# Nanobody mutants against a post-SET domain-containing protein

The target is a post-SET domain-containing protein from Actinomycetota, possibly just one domain of it. Its binding site combines a helical surface, neighboring strands and a loop. The binder is a 124-residue nanobody, and both chains are numbered sequentially, without an antibody numbering scheme. All structures and binding effects here are computed, not measured.

Target: MEAGQDWERKAFACECSDPSCRELVEITPDEHDFVRRVPNRRVVRVGHADYENERVLMEEPGRFQVVERF

Starting nanobody: QVQLVESVGGLVQPGDSLRLSCAASGPKLTLLSMAWFRQVPGKEREFVSHIDWFLETEYADSVEGRFTISRDSAKRTVYLQMNTLAPEDTAAYYCAASTKPLDDATKPEEYDSWGQGTLVTVSS

Folding the sequences together gives this model.
């Protein structure tokens, strides 16, 4: 019996710069909290990074990218 | 719980180098932080180095420039490259990890997993 499953992935909205994006990413709340502790970092669907305005800090292949705006 | 296993330490001469490794096993939880601490008998565990999920690093002043922390591509093994070892580096070295964001990476109480410790002795 698995209680207290902070490690379970949950669906979060893709945080890319496309205002029409309706896609979701699966990420744990702890991972998402880690990313969002820095205000200009975002979790986006793979391929949704805006390379002109963001750098990719890391990628979970097939799942999401973490980006940072500069 | 994630289990951490350190490599065997060693006995070395002053000025030598040694590389420690620590591998995580068990649940595939993301290790948001991994760190090395060390302890001399009768003293508190001392922060040595920290590396986070994005590979950003932090070092204690006493080791900066001599020690390098890194992680493998899967981010479940952490390494400590120790160069220019001196007798004051003699200690039990402990690997630590956290699956939660940390407020202060230098504090042992923030980490939720610990290795058994491995002895590094630098002869004088």
């Amino acid at each position: 019996m698995e209680a207290g499953q902070d490690w379970e992935r949950k669906a979060f909205a893709c945080e890319c710069s496309d205002p029409s994006c309706r896609e979701l990413v699966e990420i744990t709340p702890d991972e998402h909290d880690f990313v969002r502790r820095v205000p200009n970092r975002r979790v986006v669907r793979v391929g949704h990074a805006d390379y002109e305005n963001e750098r990719v800090l890391m990628e979970e292949p097939g799942r999401f990218q973490v980006v940072e705006r500069f | 719980q994630v289990q951490l296993v350190e490599s065997v330490g060693g006995l070395v001469q002053p000025g030598d180098s040694l590389r420690l490794s620590c591998a995580a096993s068990g649940p595939k939880l993301t290790l948001l932080s991994m760190a090395w601490f060390r302890q001399v008998p009768g003293k508190e565990r001392e922060f040595v180095s920290h590396i986070d999920w994005f590979l950003e690093t932090e070092y204690a002043d006493s080791v900066e420039g001599r020690f390098t922390i890194s992680r493998d591509s899967a981010k479940r093994t952490v390494y400590l490259q120790m160069n220019t070892l001196a007798p004051e580096d003699t200690a039990a070295y402990y690997c630590a990890a956290s699956t939660k964001p940390l407020d202060d990476a230098t504090k042992p109480e923030e980490y939720d997993s610990w290795g058994q410790g491995t002895l590094v002795t630098v002869s004088s």

On the target, the helical surface presents Asp30, Glu31, Asp33, Phe34, Val35 and Arg37. The strands supply Arg41, Leu57, Met58, Phe64 and Val66, and the loop supplies Trp7. Each mutant is built on, and compared with, the best design so far.

## 1. Mutant T30K

Thr30, in the binder's CDR1, packs against target Glu31 and hydrogen bonds to it. With lysine here, predicted affinity is far lower, and no reliable binding pose emerges. Although the charge complements glutamate, the long side chain may not fit where a short hydroxyl-bearing one does.

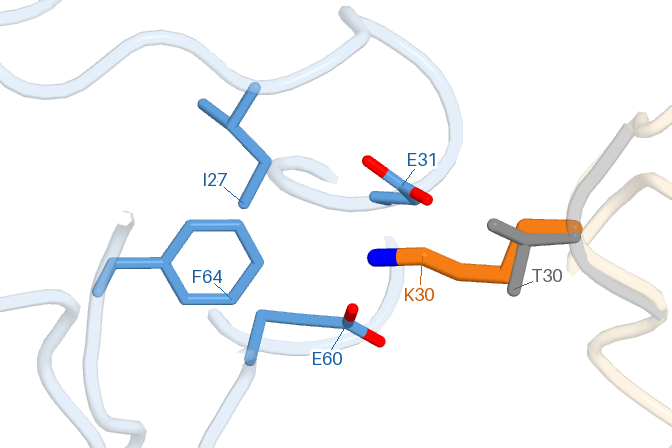
T30K laid onto the earlier pose near target Ile27, Glu31, Glu60 and Phe64, with the old side chain gray, the new one orange and target residues blue. These views use one predicted model apiece and draw its polar contacts as dashes; a bond that most other predictions lack is treated as absent in the text.

## 2. Mutant T30L, P101Y

This mutant replaces Thr30, the partner of target Glu31, and CDR3's Pro101, which rests against target Asp33, Phe34 and Arg37. It ranks far lower and cannot be placed with confidence. Leucine lacks the hydroxyl and tyrosine is much bulkier than proline, so either could be responsible.

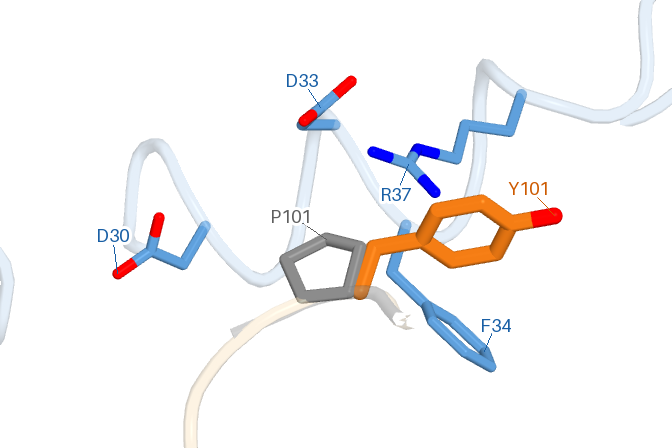
P101Y laid onto the earlier pose, with target Asp30, Asp33, Phe34 and Arg37.

## 3. Mutant P101E

Glutamate replaces Pro101 beside target Asp33, Phe34 and Arg37. The calculation strongly disfavors it and finds no dependable pose. The change probably loosens a loop that proline holds rigid, while bringing negative charge near the target's aspartates.

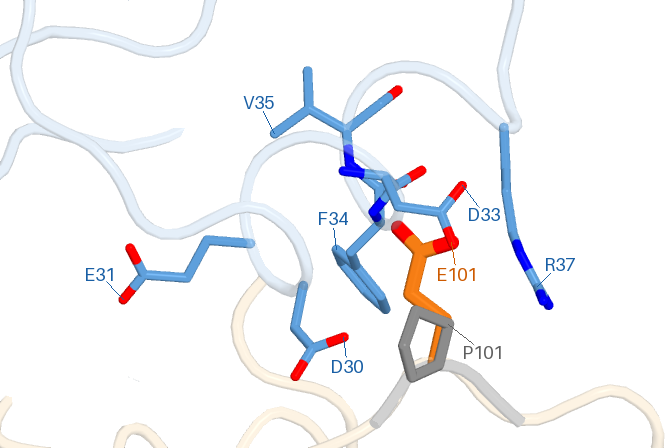
P101E laid onto the earlier pose, with target Asp30, Glu31, Asp33, Phe34, Val35 and Arg37.

## 4. Mutant W53M

Trp53 of CDR2 lies against target Glu31, Phe34, Met58 and Phe64. Methionine gives a much lower predicted affinity and leaves the pose uncertain. It is also hydrophobic, but a thin, flexible chain probably cannot span helix and strands as the broad indole ring does.

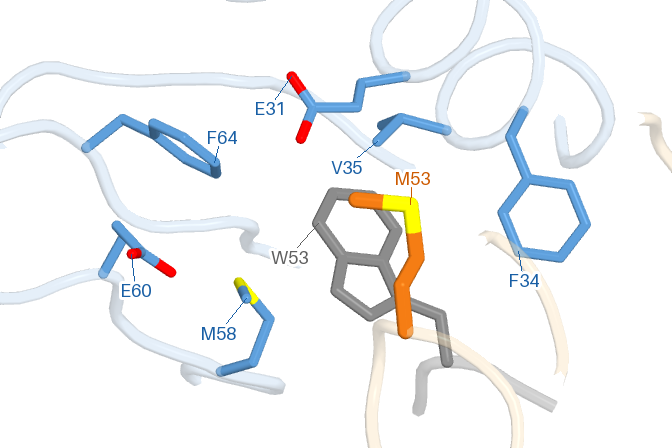
W53M, with target Glu31, Phe34, Val35, Met58, Glu60 and Phe64.

## 5. Mutant P101D

Aspartate takes the place of Pro101, which touches target Asp33, Phe34 and Arg37. The mutant ranks lower. Asp101 stays against Phe34 and forms a salt bridge with Arg37, but leaves Asp33. Binder Leu32 also loses target Glu31, and binder Lys100 its salt bridge to target Asp6. The new ion pair apparently does not make up for proline's fit.

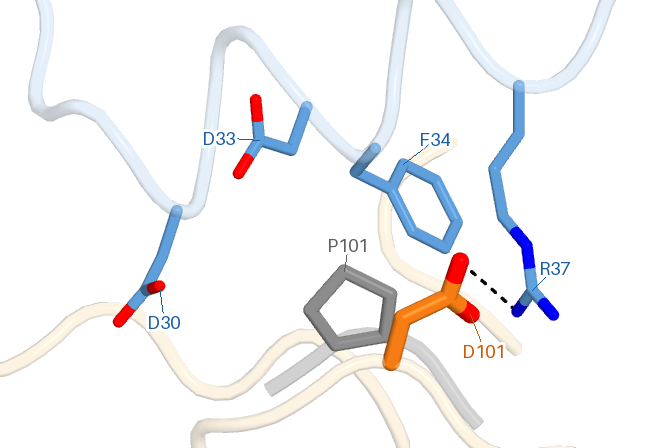
P101D, with target Asp30, Asp33, Phe34 and Arg37.

## 6. Mutant T99I, P101Y

Binder Thr99 only grazes target Asp30, whereas Pro101 packs against target Asp33, Phe34 and Arg37. Changed together, they give a far lower predicted affinity and no trustworthy pose. Both mutants carrying Tyr101 behave this way, which casts suspicion on the large ring without isolating it.

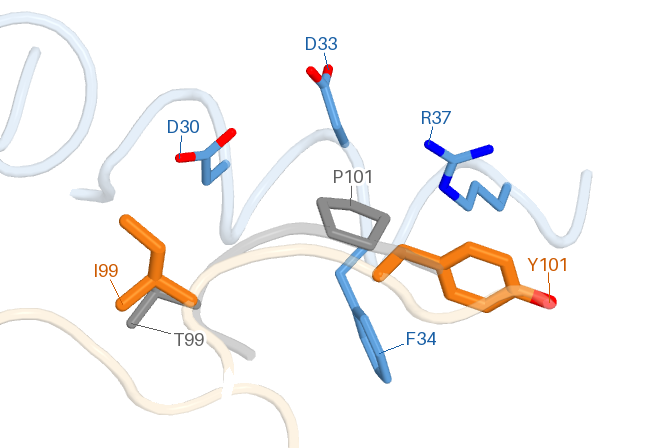
P101Y and T99I, with target Asp30, Asp33, Phe34 and Arg37.

## 7. Mutant K100L

Lys100 in CDR3 forms salt bridges with target Asp6 and Asp30 and also lies against Asp30. Leucine is heavily disfavored by the calculation, which settles on no clear pose. This acidic patch probably needs a positive partner, and a purely hydrocarbon side chain leaves its charge uncompensated.

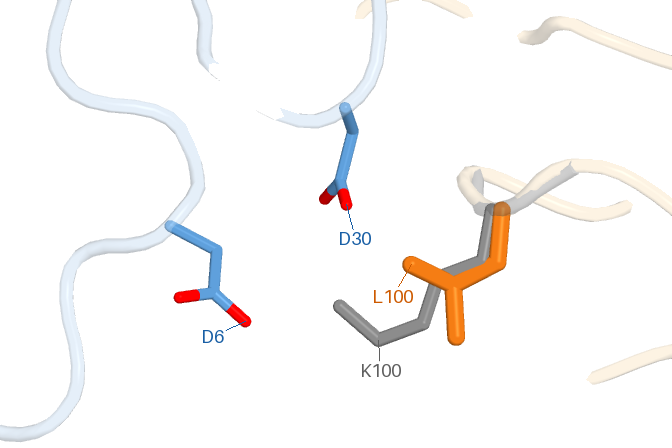
K100L laid onto the earlier pose, with target Asp6 and Asp30.

## 8. Mutant L29Q

Leu29 of CDR1 packs against target Trp7. With glutamine, predicted affinity is higher, and the mutant becomes the best design so far. Gln29 rests on the same ring, so the position evidently accepts a polar side chain, although the contacts do not explain the gain.

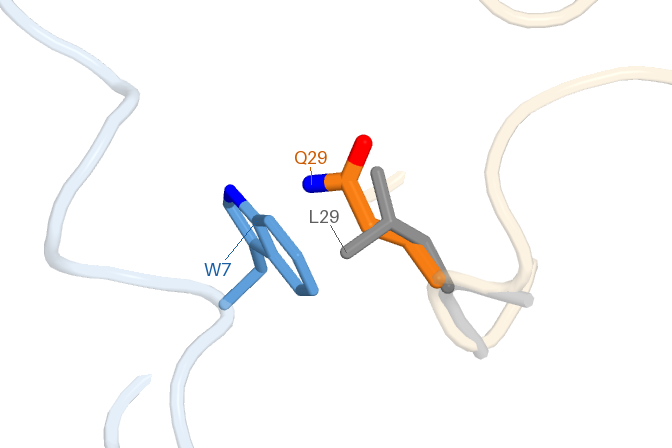
L29Q, with target Trp7.

## 9. Mutant L102V, D103Y

Both binder residues engage target Arg37, Leu102 through a backbone hydrogen bond and Asp103 through a salt bridge. The double mutant ranks below the Gln29 design. Val102 keeps the backbone bond, while Tyr103 merely packs against the arginine. Losing the ion pair is the likelier cause, though neither change is tested alone.

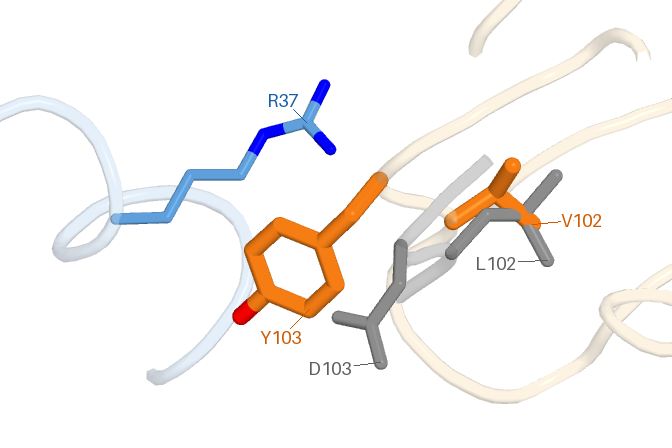
D103Y and L102V, with target Arg37.

## 10. Mutant T99I, P101L

Larger aliphatic residues replace Thr99, at the fringe of target Asp30, and Pro101, against target Asp33, Phe34 and Arg37. Predicted affinity falls sharply. Ile99 still only brushes Asp30, and Leu101 keeps Phe34 and Arg37 but not Asp33. Binder Asp103 also loses its salt bridge to Arg37, suggesting that the paired changes disturb the loop further along.

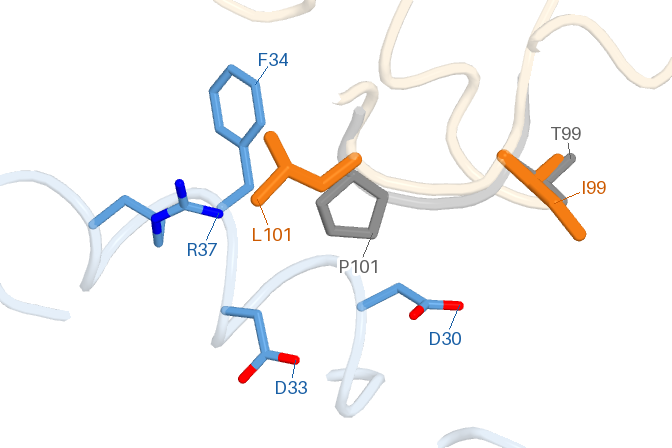
P101L and T99I, with target Asp30, Asp33, Phe34 and Arg37.

## 11. Mutant P101H, L102I

Pro101 packs against target Asp33, Phe34 and Arg37, and the backbone of Leu102 hydrogen bonds to that arginine. The calculation disfavors this pair of changes. His101 touches only Arg37, Ile102 makes no lasting contact, and the salt bridge from binder Asp103 disappears. CDR3 seems to sit less closely on the helix, through either change or both.

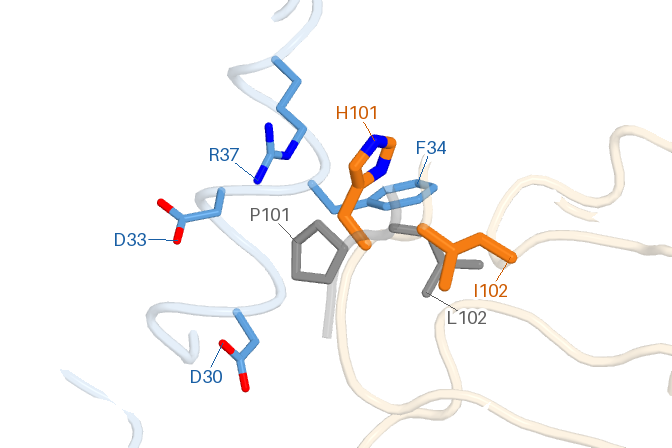
P101H and L102I, with target Asp30, Asp33, Phe34 and Arg37.

## 12. Mutant T30N, P101E

Asparagine replaces Thr30, which hydrogen bonds to target Glu31, and glutamate replaces Pro101, next to target Asp33, Phe34 and Arg37. The mutant ranks far lower, with no well-defined pose. P101E alone does the same in the starting design, so this result says little about asparagine.

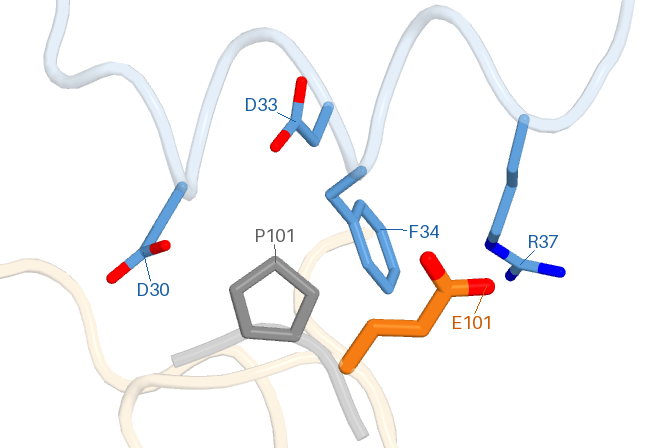
P101E, with target Asp30, Asp33, Phe34 and Arg37.

## 13. Mutant D52E, L102D

Asp52 of CDR2 packs against target Phe34, while Leu102 of CDR3 reaches target Arg37 through its backbone. Predicted affinity is lower after these changes. Glu52 and Asp102 keep those same interactions, so the contacts leave the drop unexplained. The added carboxylate at 102 gains no salt bridge with the arginine.

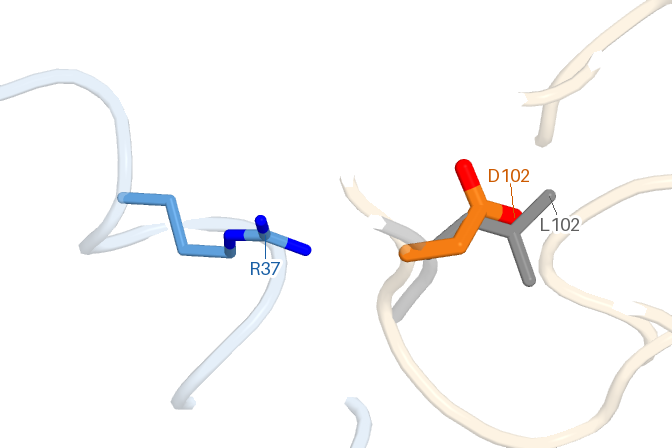
L102D, with target Arg37.

## 14. Mutant L32P, P101A

Binder Leu32 lies across target Asp30, Glu31 and Phe34, and Pro101 meets Phe34 along with Asp33 and Arg37. The calculation strongly disfavors the mutant and yields no credible pose. A new proline may distort CDR1, and alanine may make CDR3 more flexible, but the effects cannot be separated.

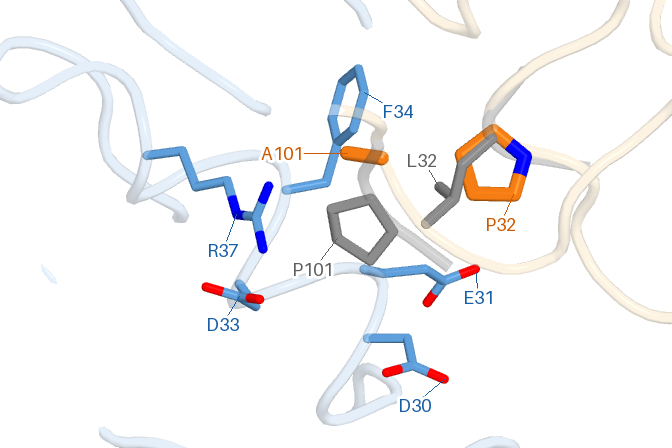
P101A and L32P laid onto the earlier pose, with target Asp30, Glu31, Asp33, Phe34 and Arg37.

## 15. Mutant E56K

Glu56 in CDR2 forms a salt bridge with target Arg41. Reversing its charge leaves predicted affinity essentially unchanged, and the Gln29 design is retained. Lys56 has no stable contact with the target. The bridge therefore seems to contribute little, perhaps because it is exposed to water.

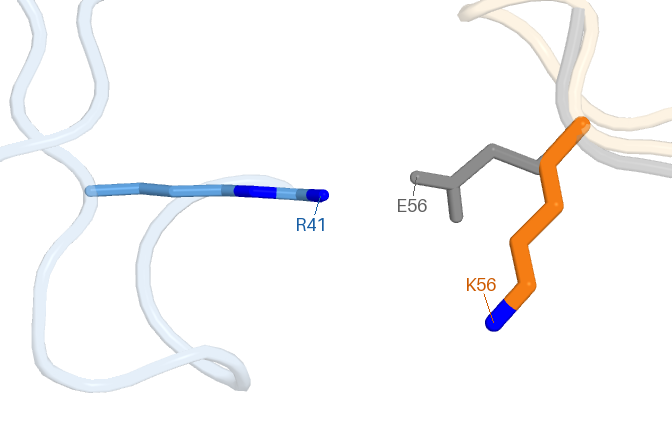
E56K, with target Arg41.

## 16. Mutant Q29L, F54L

Gln29, against target Trp7, returns to leucine. Leucine also replaces CDR2's Phe54, which in the current design touches target Phe34, Val35, Arg41, Leu57, Met58 and Val66. The mutant ranks higher and is carried forward as the best design so far.

Leu29 still rests on Trp7, Leu54 touches only Phe34, Met58 and Val66, and binder Lys100 regains packing against target Asp30. The mutant differs from the start by F54L alone and ranks far above it, which isolates the benefit of that change. The smaller side chain may seat more easily in this hydrophobic patch, despite touching less of it.

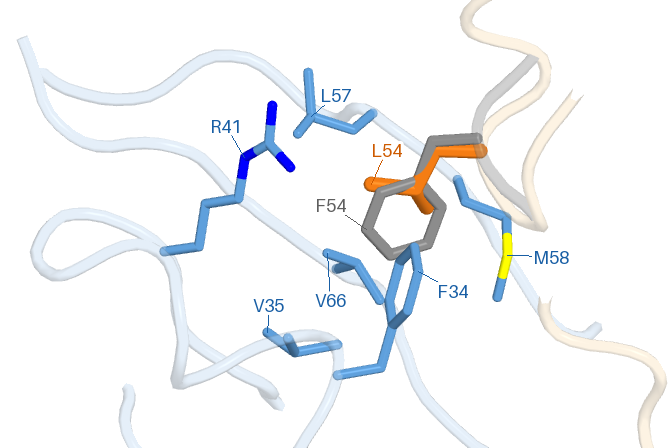
F54L, with target Phe34, Val35, Arg41, Leu57, Met58 and Val66.

## 17. Mutant D112A

Asp112 in CDR3 has no persistent contact with the target. With alanine, predicted affinity is far lower. Ala112 makes no steady contact either, but binder Leu32 loses target Asp30 and Glu31, and binder Lys100 no longer packs against Asp30. The aspartate may support the loop conformation that positions these residues.

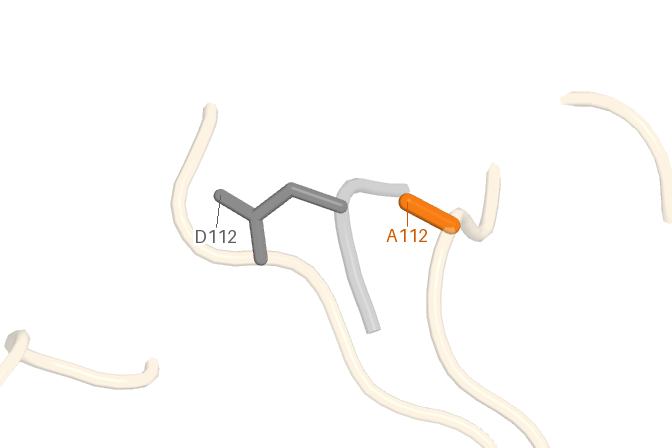
D112A, with no target residue close enough to be drawn.

## 18. Mutant D52E

Binder Asp52, which lies against target Phe34, is lengthened by a methylene group. The mutant ranks far below the best design so far. Glu52 still touches Phe34, but the pose shifts. Binder Trp53 gains target Val35, while binder Leu32 loses target Asp30 and Glu31 and binder Lys100 loses its packing on Asp30. The longer side chain probably fits poorly, consistent with the milder drop when it accompanies L102D in the Gln29 design.

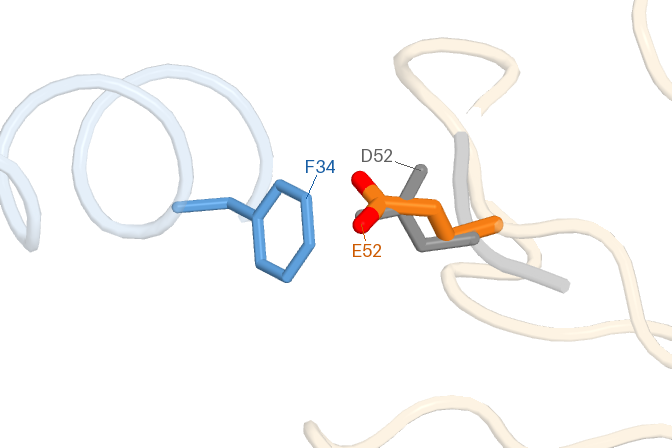
D52E, with target Phe34.

## What the target wants from a binder

The best design overall is mutant 16, the starting nanobody with F54L. Its predicted affinity is far higher than that of the start, and its modelled interface is moderately confident.

Final nanobody: QVQLVESVGGLVQPGDSLRLSCAASGPKLTLLSMAWFRQVPGKEREFVSHIDWLLETEYADSVEGRFTISRDSAKRTVYLQMNTLAPEDTAAYYCAASTKPLDDATKPEEYDSWGQGTLVTVSS

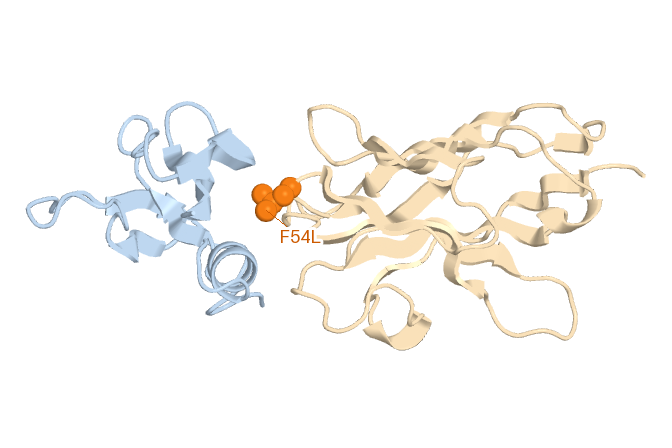
The final complex, with the target pale blue, the binder pale orange and the side chain that differs from the start as orange spheres.

The interface centers on target Phe34, which binder Leu32, Asp52, Trp53, Leu54 and Pro101 all touch. Here the predictions favor a broad aromatic ring at 53, leucine over phenylalanine at 54, a short aspartate at 52 and proline at 101. Around this core, they favor threonine at 30 for target Glu31 and a positive charge at 100 for target Asp30. Double mutants lend weaker support to keeping Leu32, and to an acid at 103 for target Arg37.

Binder position 29 accepts leucine or glutamine against target Trp7, and the salt bridge from position 56 appears dispensable. The calculations argue against replacing Pro101, placing lysine at 30, slimming Trp53, lengthening Asp52 or making position 100 hydrophobic. They also favor keeping Asp112, which seems to support the interface from outside it.